# Designing a nanobody against a Beckwithbacteria acylphosphatase

The site on this acylphosphatase, from a Candidatus Beckwithbacteria bacterium, poses a mixed chemical problem. A helix and its neighbouring strands present hydrophobic side chains among charges of both signs, along with accessible backbone. A binder has to cover the greasy parts without stranding polar groups away from water. All structures and rankings here come from computed models of the interface, with no affinity measured.

Target sequence: MKKHLNITITGRVQGVGFRFFVKSLATKFNLSGFVKNQINGSVYLEIEGDTPNIEEFLVKIKQGPRNAKVQDFKIEEVKIKNFASFEILR

Starting nanobody: QVQLQESGGGLVQPGGSLRLSCAASGSISRFFQLGWYRQPPGKQREWVATILRSGTLLYADSVKGRFAISRDNAKNTVYLQMNDLKPEDTAVYYCNARNGSLDSWGQGTQVTVSS

The two are predicted to dock like this:
Amino acid sequence: MKKHLNITITGRVQGVGFRFFVKSLATKFNLSGFVKNQINGSVYLEIEGDTPNIEEFLVKIKQGPRNAKVQDFKIEEVKIKNFASFEILR
Amino acid sequence: QVQLQESGGGLVQPGGSLRLSCAASGSISRFFQLGWYRQPPGKQREWVATILRSGTLLYADSVKGRFAISRDNAKNTVYLQMNDLKPEDTAVYYCNARNGSLDSWGQGTQVTVSS
């Protein structure tokens, strides 16, 4: 079963390699979507793929990269958009 | 807007257990994300555990294997079973419910782990 999640991550999460960390995990778990920094200091991502792969991704993403401090994450399930790849945006 | 009220906090010795409850004023089955957070004395609030509507469970590394989040949709209640408690688990514990733009927080319950 394929799912699509929107995820917002807050804390000390910009300028610490978070977007590369997310892309590396998305590639490892064969997920499509994108990740970007937001003006308010958060990291926003959308991921799409098979449910078991998304669940493994979520377990790993909660740690963040070495210099990050994740204080919160907000997750929302929405309709499939059929992304072709995983991209880092701005 | 759902109202959330935590209970079950208290004073416990190291190694002990507590079960926190979070009663909601309305249906919790509509929320994609339910969670527990804590604020240790003099520190920022930190994430503890999450249960997604799908049943996916997520834990902070500091509590994995010791804490268990669960829910009872019929009772509109979220739980946090805390085992093998340590002094560093001392904090005010808050529950949280989220769905899109909806973001509800409880008032908190104190957990103190001291010998």
């Amino acid at each position: 079963m394929k799912k699509h999640l929107n995820i917002t991550i807050t804390g000390r999460v910009q300028g610490v390699g978070f977007r590369f960390f997310v892309k590396s995990l998305a590639t490892k778990f064969n997920l499509s979507g994108f990740v970007k920094n937001q003006i308010n200091g958060s990291v926003y991502l959308e991921i799409e793929g098979d449910t078991p792969n998304i669940e493994e991704f979520l377990v790993k993403i909660k740690q963040g990269p070495r210099n990050a401090k994740v204080q919160d994450f907000k997750i929302e399930e929405v309709k499939i958009k059929n992304f072709a790849s995983f991209e880092i945006l701005r | 807007q759902v109202q959330l009220q935590e209970s079950g906090g208290g004073l416990v010795q190291p190694g002990g257990s507590l079960r926190l409850s979070c009663a909601a004023s309305g249906s919790i089955s509509r929320f994609f994300q339910l969670g527990w957070y804590r604020q240790p004395p003099g520190k920022q609030r930190e994430w503890v555990a999450t249960i997604l509507r799908s049943g996916t469970l997520l834990y902070a590394d500091s509590v994995k294997g010791r804490f268990a989040i669960s829910r009872d949709n019929a009772k509109n209640t979220v739980y946090l079973q805390m085992n093998d408690l340590k002094p560093e688990d001392t904090a005010v514990y808050y529950c949280n419910a989220r769905n899109g733009s909806l973001d509800s927080w409880g008032q908190g319950t104190q957990v103190t782990v001291s010998s």

Residues are numbered sequentially along each chain, with no antibody numbering scheme. Every mutation is in the binder, and each design is made from and compared with the reference, the best design up to that point.

## 1. Ser54Arg/Leu58Asp

Ser54Arg/Leu58Asp, both in CDR2, is far inferior to the starting nanobody by the score and yields no reliable pose. Binder Ser54 only grazes target Lys3, whereas binder Leu58 rests on the target's Leu58, Val59 and Phe73. Burying a carboxylate in that hydrophobic patch is probably costly, though the arginine may share the blame.

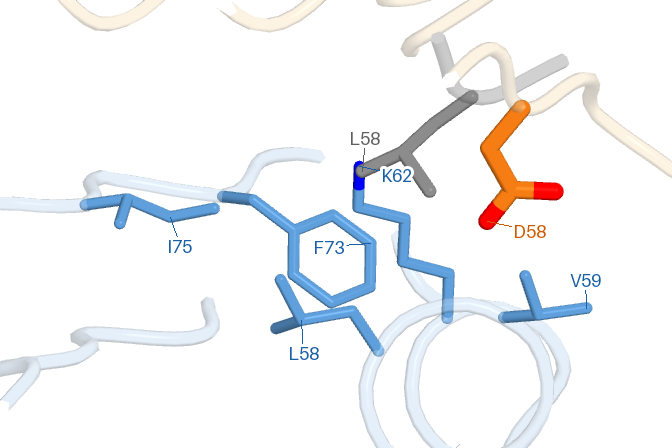
Leu58Asp beside target Leu58, Val59 and Phe73, with the old side chain gray, the new one orange and target residues blue. Only one of the repeated predictions is pictured each time, with dashes for its possible hydrogen bonds; only those that persist from model to model count as bonds in the text.

## 2. Phe32Tyr/Gly100Asp

Phe32Tyr/Gly100Asp is predicted to be harmless but no improvement, so the reference stands. The CDR1 ring at 32 moves from target Glu76 and Glu77 to Ile75 and Glu76. In CDR3, Asp100 gives up glycine's backbone hydrogen bond to target Lys74 and sits near the like charge of Glu76. As the pose shifts, binder Leu58 loses some packing while Ser54 and Thr56 gain hydrogen bonds to target Glu77, possibly balancing the losses.

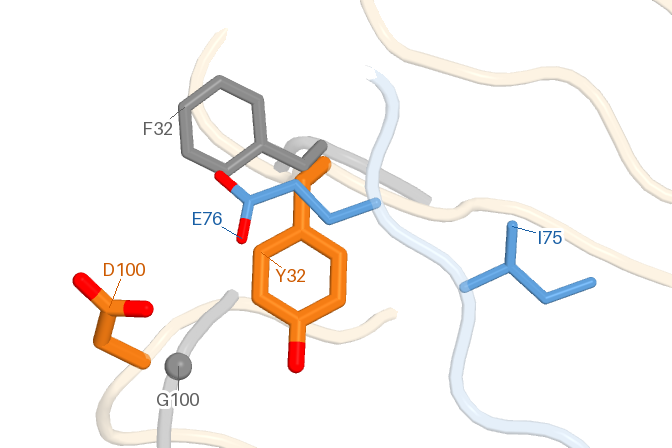
Phe32Tyr/Gly100Asp near target Ile75 and Glu76, with the old binder laid onto the new pose.

## 3. Gly100Tyr

Gly100Tyr is predicted to be very harmful, and the complex can no longer be modelled with confidence. Binder Gly100 lies close enough to hydrogen-bond to target Lys74 through its backbone. An aromatic side chain may not fit there, or the loop may need glycine's flexibility.

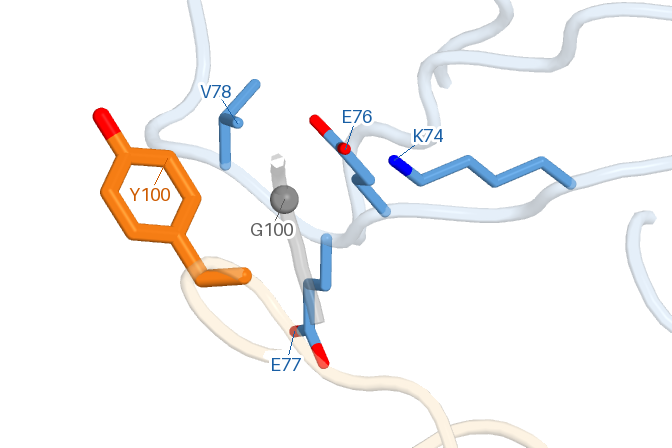
Gly100Tyr with target Lys74, Glu76, Glu77 and Val78.

## 4. Leu52Val/Leu58Ile

The CDR2 pair Leu52Val/Leu58Ile is inferior by the score. The shorter Val52 hardly reaches target Ile75, which leucine packs against. Ile58 keeps target Phe73 but trades the target's Leu58 and Val59 for Lys62. Both replacements are hydrophobic, so reach and branching seem to matter, although their effects cannot be separated.

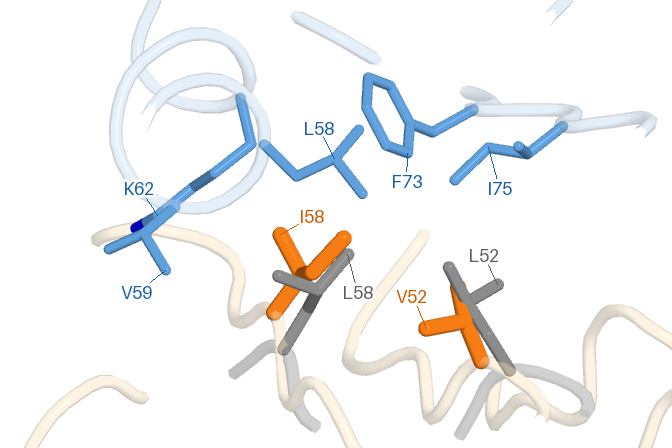
Leu52Val/Leu58Ile against target Leu58, Val59, Lys62, Phe73 and Ile75.

## 5. Gly100Asp

On its own, Gly100Asp is predicted to be harmful. The backbone bond to target Lys74 again gives way to a likely repulsion from Glu76. In the shifted pose, binder Thr56 gains a hydrogen bond to target Lys3, but Phe32 leaves target Glu77 and binder Leu58 leaves Val59. Comparison with design 2 suggests that Tyr32 compensates for the aspartate there.

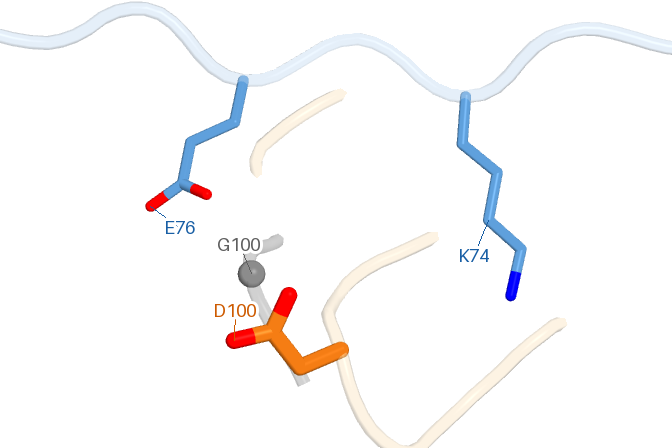
Gly100Asp beside target Lys74 and Glu76.

## 6. Leu52Phe/Leu58Phe

By the score, Leu52Phe/Leu58Phe is greatly inferior, with no dependable pose. The binder's leucines cover target Ile75 and the patch around Phe73. Phenylalanine is also hydrophobic, but one or both rigid rings may be too bulky for that space.

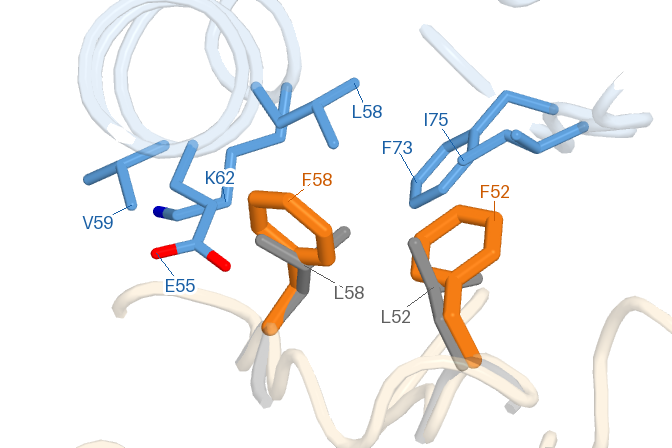
Leu52Phe/Leu58Phe laid onto the earlier design's pose, near target Leu58, Val59, Phe73 and Ile75.

## 7. Leu52Phe

Leu52Phe alone is predicted to be severely harmful and likewise leaves the pose uncertain. This mutation is therefore enough to account for design 6, which says little about Phe58. The space next to target Ile75 appears to suit leucine better than a ring.

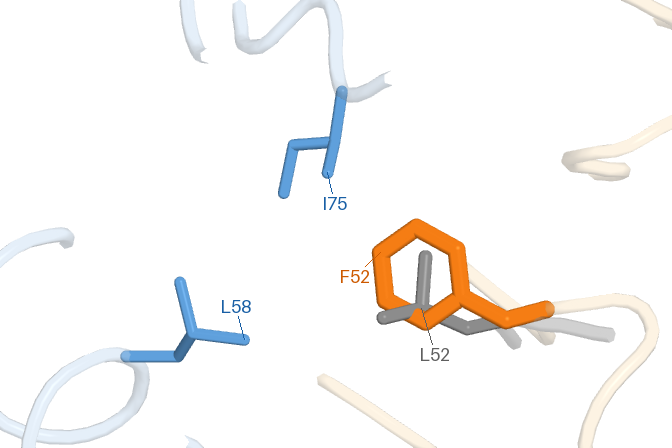
Leu52Phe near target Leu58 and Ile75.

## 8. Leu57Ile/Asn99Gln

Leu57Ile/Asn99Gln is superior by the score and becomes the reference. Neither binder position, in CDR2 and CDR3 respectively, touches the target consistently before or after, so contacts do not explain the gain. Either mutation might act through loop shape, since they neighbour the interface residues Leu58 and Arg98.

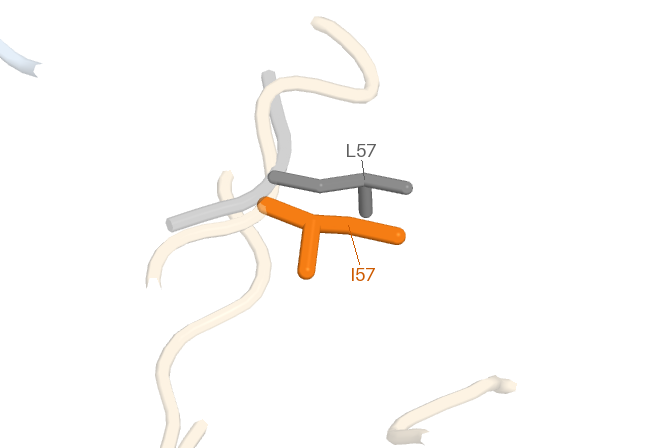
Leu57Ile, with no target residue close enough to be drawn.

## 9. Leu58Asn

Leu58Asn is predicted to be strongly harmful, leaving no trustworthy pose. In the reference, binder Leu58 nestles against target Leu58, Val59, Lys62 and Phe73. Asparagine is similar in size and uncharged, so polarity is the likely problem, consistent with the aspartate in design 1.

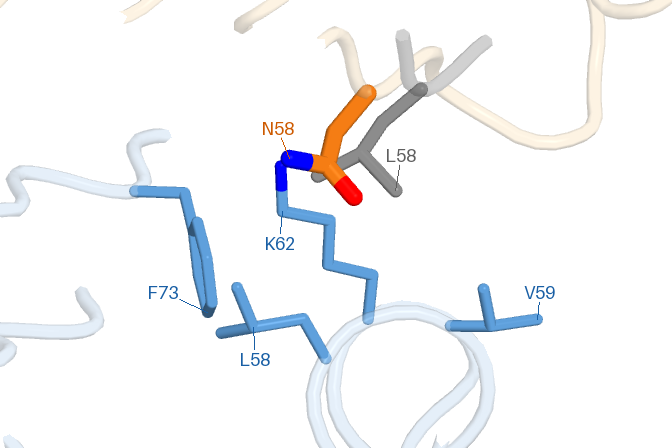
Leu58Asn facing target Leu58, Val59, Lys62 and Phe73.

## 10. Arg98Tyr/Gly100Ser

The CDR3 pair Arg98Tyr/Gly100Ser is much inferior by the score and does not settle into a credible complex. Binder Arg98 forms a salt bridge with target Asp72, hydrogen-bonds to the Phe73 backbone and lies against Lys74. Tyrosine cannot make that salt bridge, and serine may hinder the loop's close approach at 100. Either could be responsible.

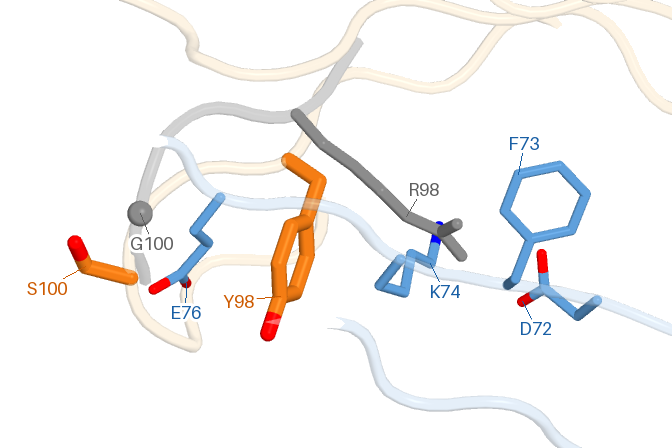
Arg98Tyr/Gly100Ser along target Asp72, Phe73, Lys74 and Glu76.

## 11. Thr50Arg

Thr50Arg is predicted to be highly harmful, and no convincing pose emerges. Binder Thr50, in CDR2, only brushes target Phe73. Light contact need not mean spare room, and a long, charged side chain probably crowds the neighbouring packing.

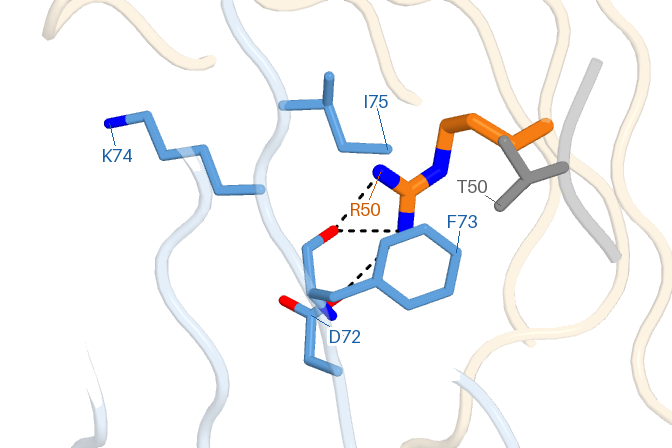
Thr50Arg near target Asp72, Phe73, Lys74 and Ile75.

## 12. Arg98Asn

Arg98Asn is predicted to be helpful and is carried forward. Binder Asn98 gives up the salt bridge to target Asp72, stays against Lys74, and hydrogen-bonds to the backbone of Ile75 instead of Phe73. The pose shifts: binder Gln33 exchanges its bond to the Ile75 backbone for packing on that residue and a bond to target Lys62. In the framework, Gln44 reaches target Lys69 and Tyr37 leaves Asp72. The short amide seems to allow a seating that outweighs the lost salt bridge.

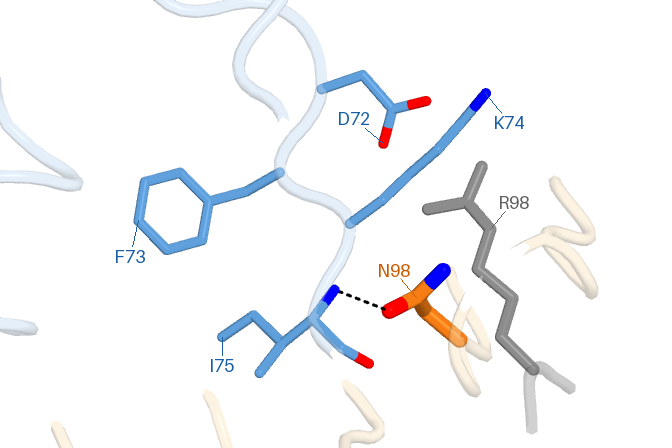
Arg98Asn beside target Asp72, Phe73, Lys74 and Ile75.

## 13. Tyr59Leu

Tyr59Leu is superior by the score and joins the reference. This binder CDR2 position makes only glancing contact with target Val59 as either residue, so the contacts offer no explanation. An indirect effect on the loop is possible.

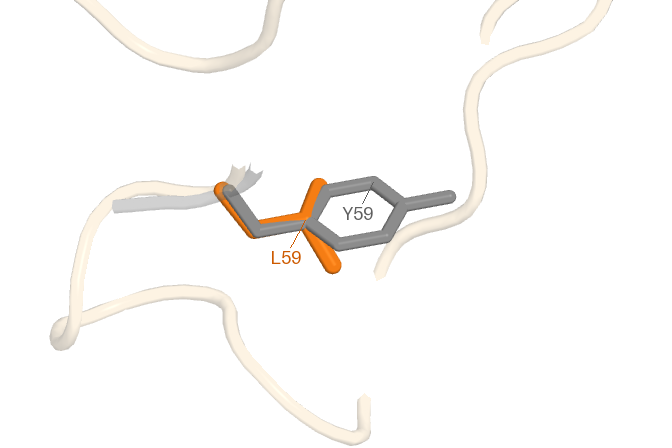
Tyr59Leu, with no target residue near enough to be drawn.

## 14. Asn98Arg

Asn98Arg, restoring the original residue, is far inferior by the score. The salt bridge to target Asp72 and the bond to the Phe73 backbone return, replacing asparagine's bond to Ile75. The pose moves, and binder Tyr37 regains target Asp72, but Gln33 loses its Lys62 bond and Ile75 packing. Overall seating again appears to count for more than the charge pair.

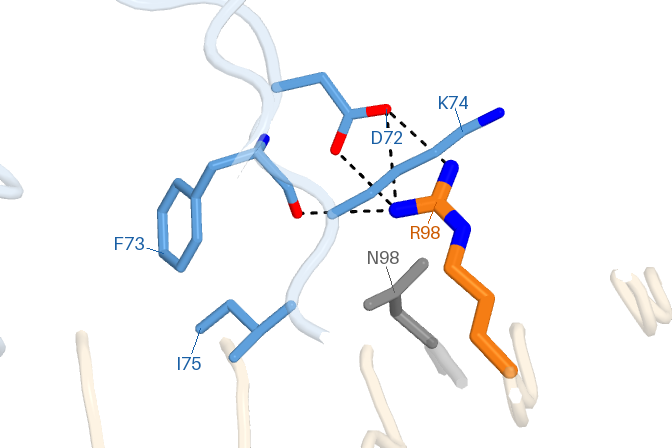
Asn98Arg with target Asp72, Phe73, Lys74 and Ile75.

## 15. Gln33Glu/Thr50Trp

Gln33Glu/Thr50Trp is predicted to be very harmful, with no well-defined pose. Binder Gln33 hydrogen-bonds to target Lys62 and the Phe73 backbone while packing on Ile75. Glutamate might pair with the lysine but cannot donate a hydrogen bond to a backbone carbonyl. Tryptophan, like arginine earlier, may overfill position 50, where threonine now just skims target Lys62. The two effects are not separated.

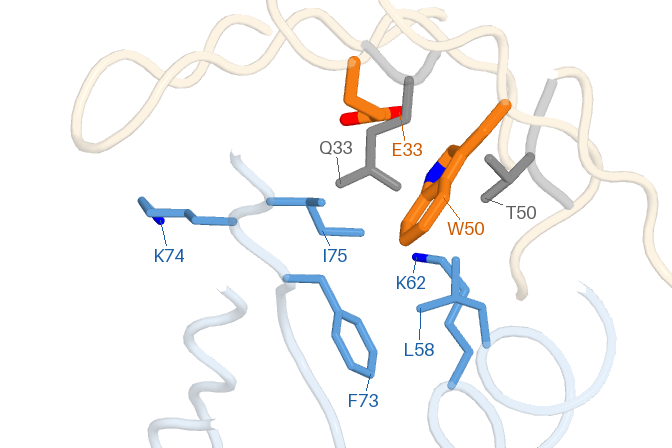
Gln33Glu/Thr50Trp among target Leu58, Lys62, Phe73, Lys74 and Ile75.

## 16. Asn98Tyr

By the score, Asn98Tyr is inferior by a wide margin. Binder Tyr98 still lies against target Lys74 but lacks the bond to the Ile75 backbone. The pose shifts, separating binder Gln33 from target Lys62, Tyr37 from Gln71 and Gln44 from Lys69. Like arginine, tyrosine seems too large for the seating that asparagine allows.

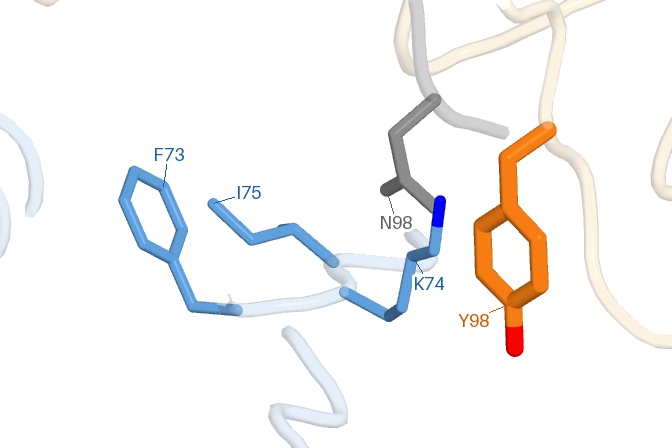
Asn98Tyr next to target Phe73, Lys74 and Ile75.

## What the target wants from a binder

The best overall is design 13, carrying Leu57Ile/Tyr59Leu/Arg98Asn/Asn99Gln. It is far superior to the start by the score, and its interface is modelled with confidence.

Final nanobody: QVQLQESGGGLVQPGGSLRLSCAASGSISRFFQLGWYRQPPGKQREWVATILRSGTILLADSVKGRFAISRDNAKNTVYLQMNDLKPEDTAVYYCNANQGSLDSWGQGTQVTVSS

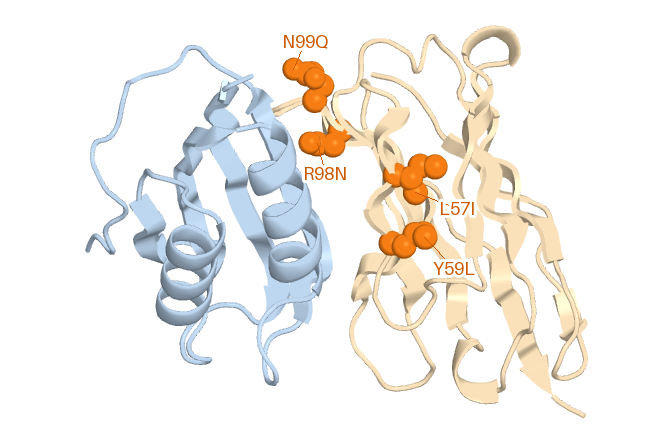
The final complex, with the target pale blue, the binder pale orange and side chains that differ from the start as orange spheres.

On the helix, the predictions favor leucine at binder position 58, covering target Leu58 and Val59. Binder Thr56 hydrogen-bonds to target Glu55, and Trp47 packs against Val59, Lys62 and Gln63. The framework also reaches target Lys69, Gln71 and Asp72, though none of its positions was varied.

Along the strand, they favor a short amide at binder 98 and glycine at 100, both bonded to the target's Ile75 backbone. Binder Gln33 links this strand to the helix, and Phe32 covers target Leu5 and Ile75. Ile57, Leu59 and Gln99 are retained without a clear structural reason.

The predictions disfavor polar residues at binder 58, a ring in place of Leu52, bulk at 50, arginine or tyrosine at 98, and tyrosine or aspartate at 100. They favor compact, well-fitted side chains and backbone hydrogen bonds, even at the cost of a salt bridge.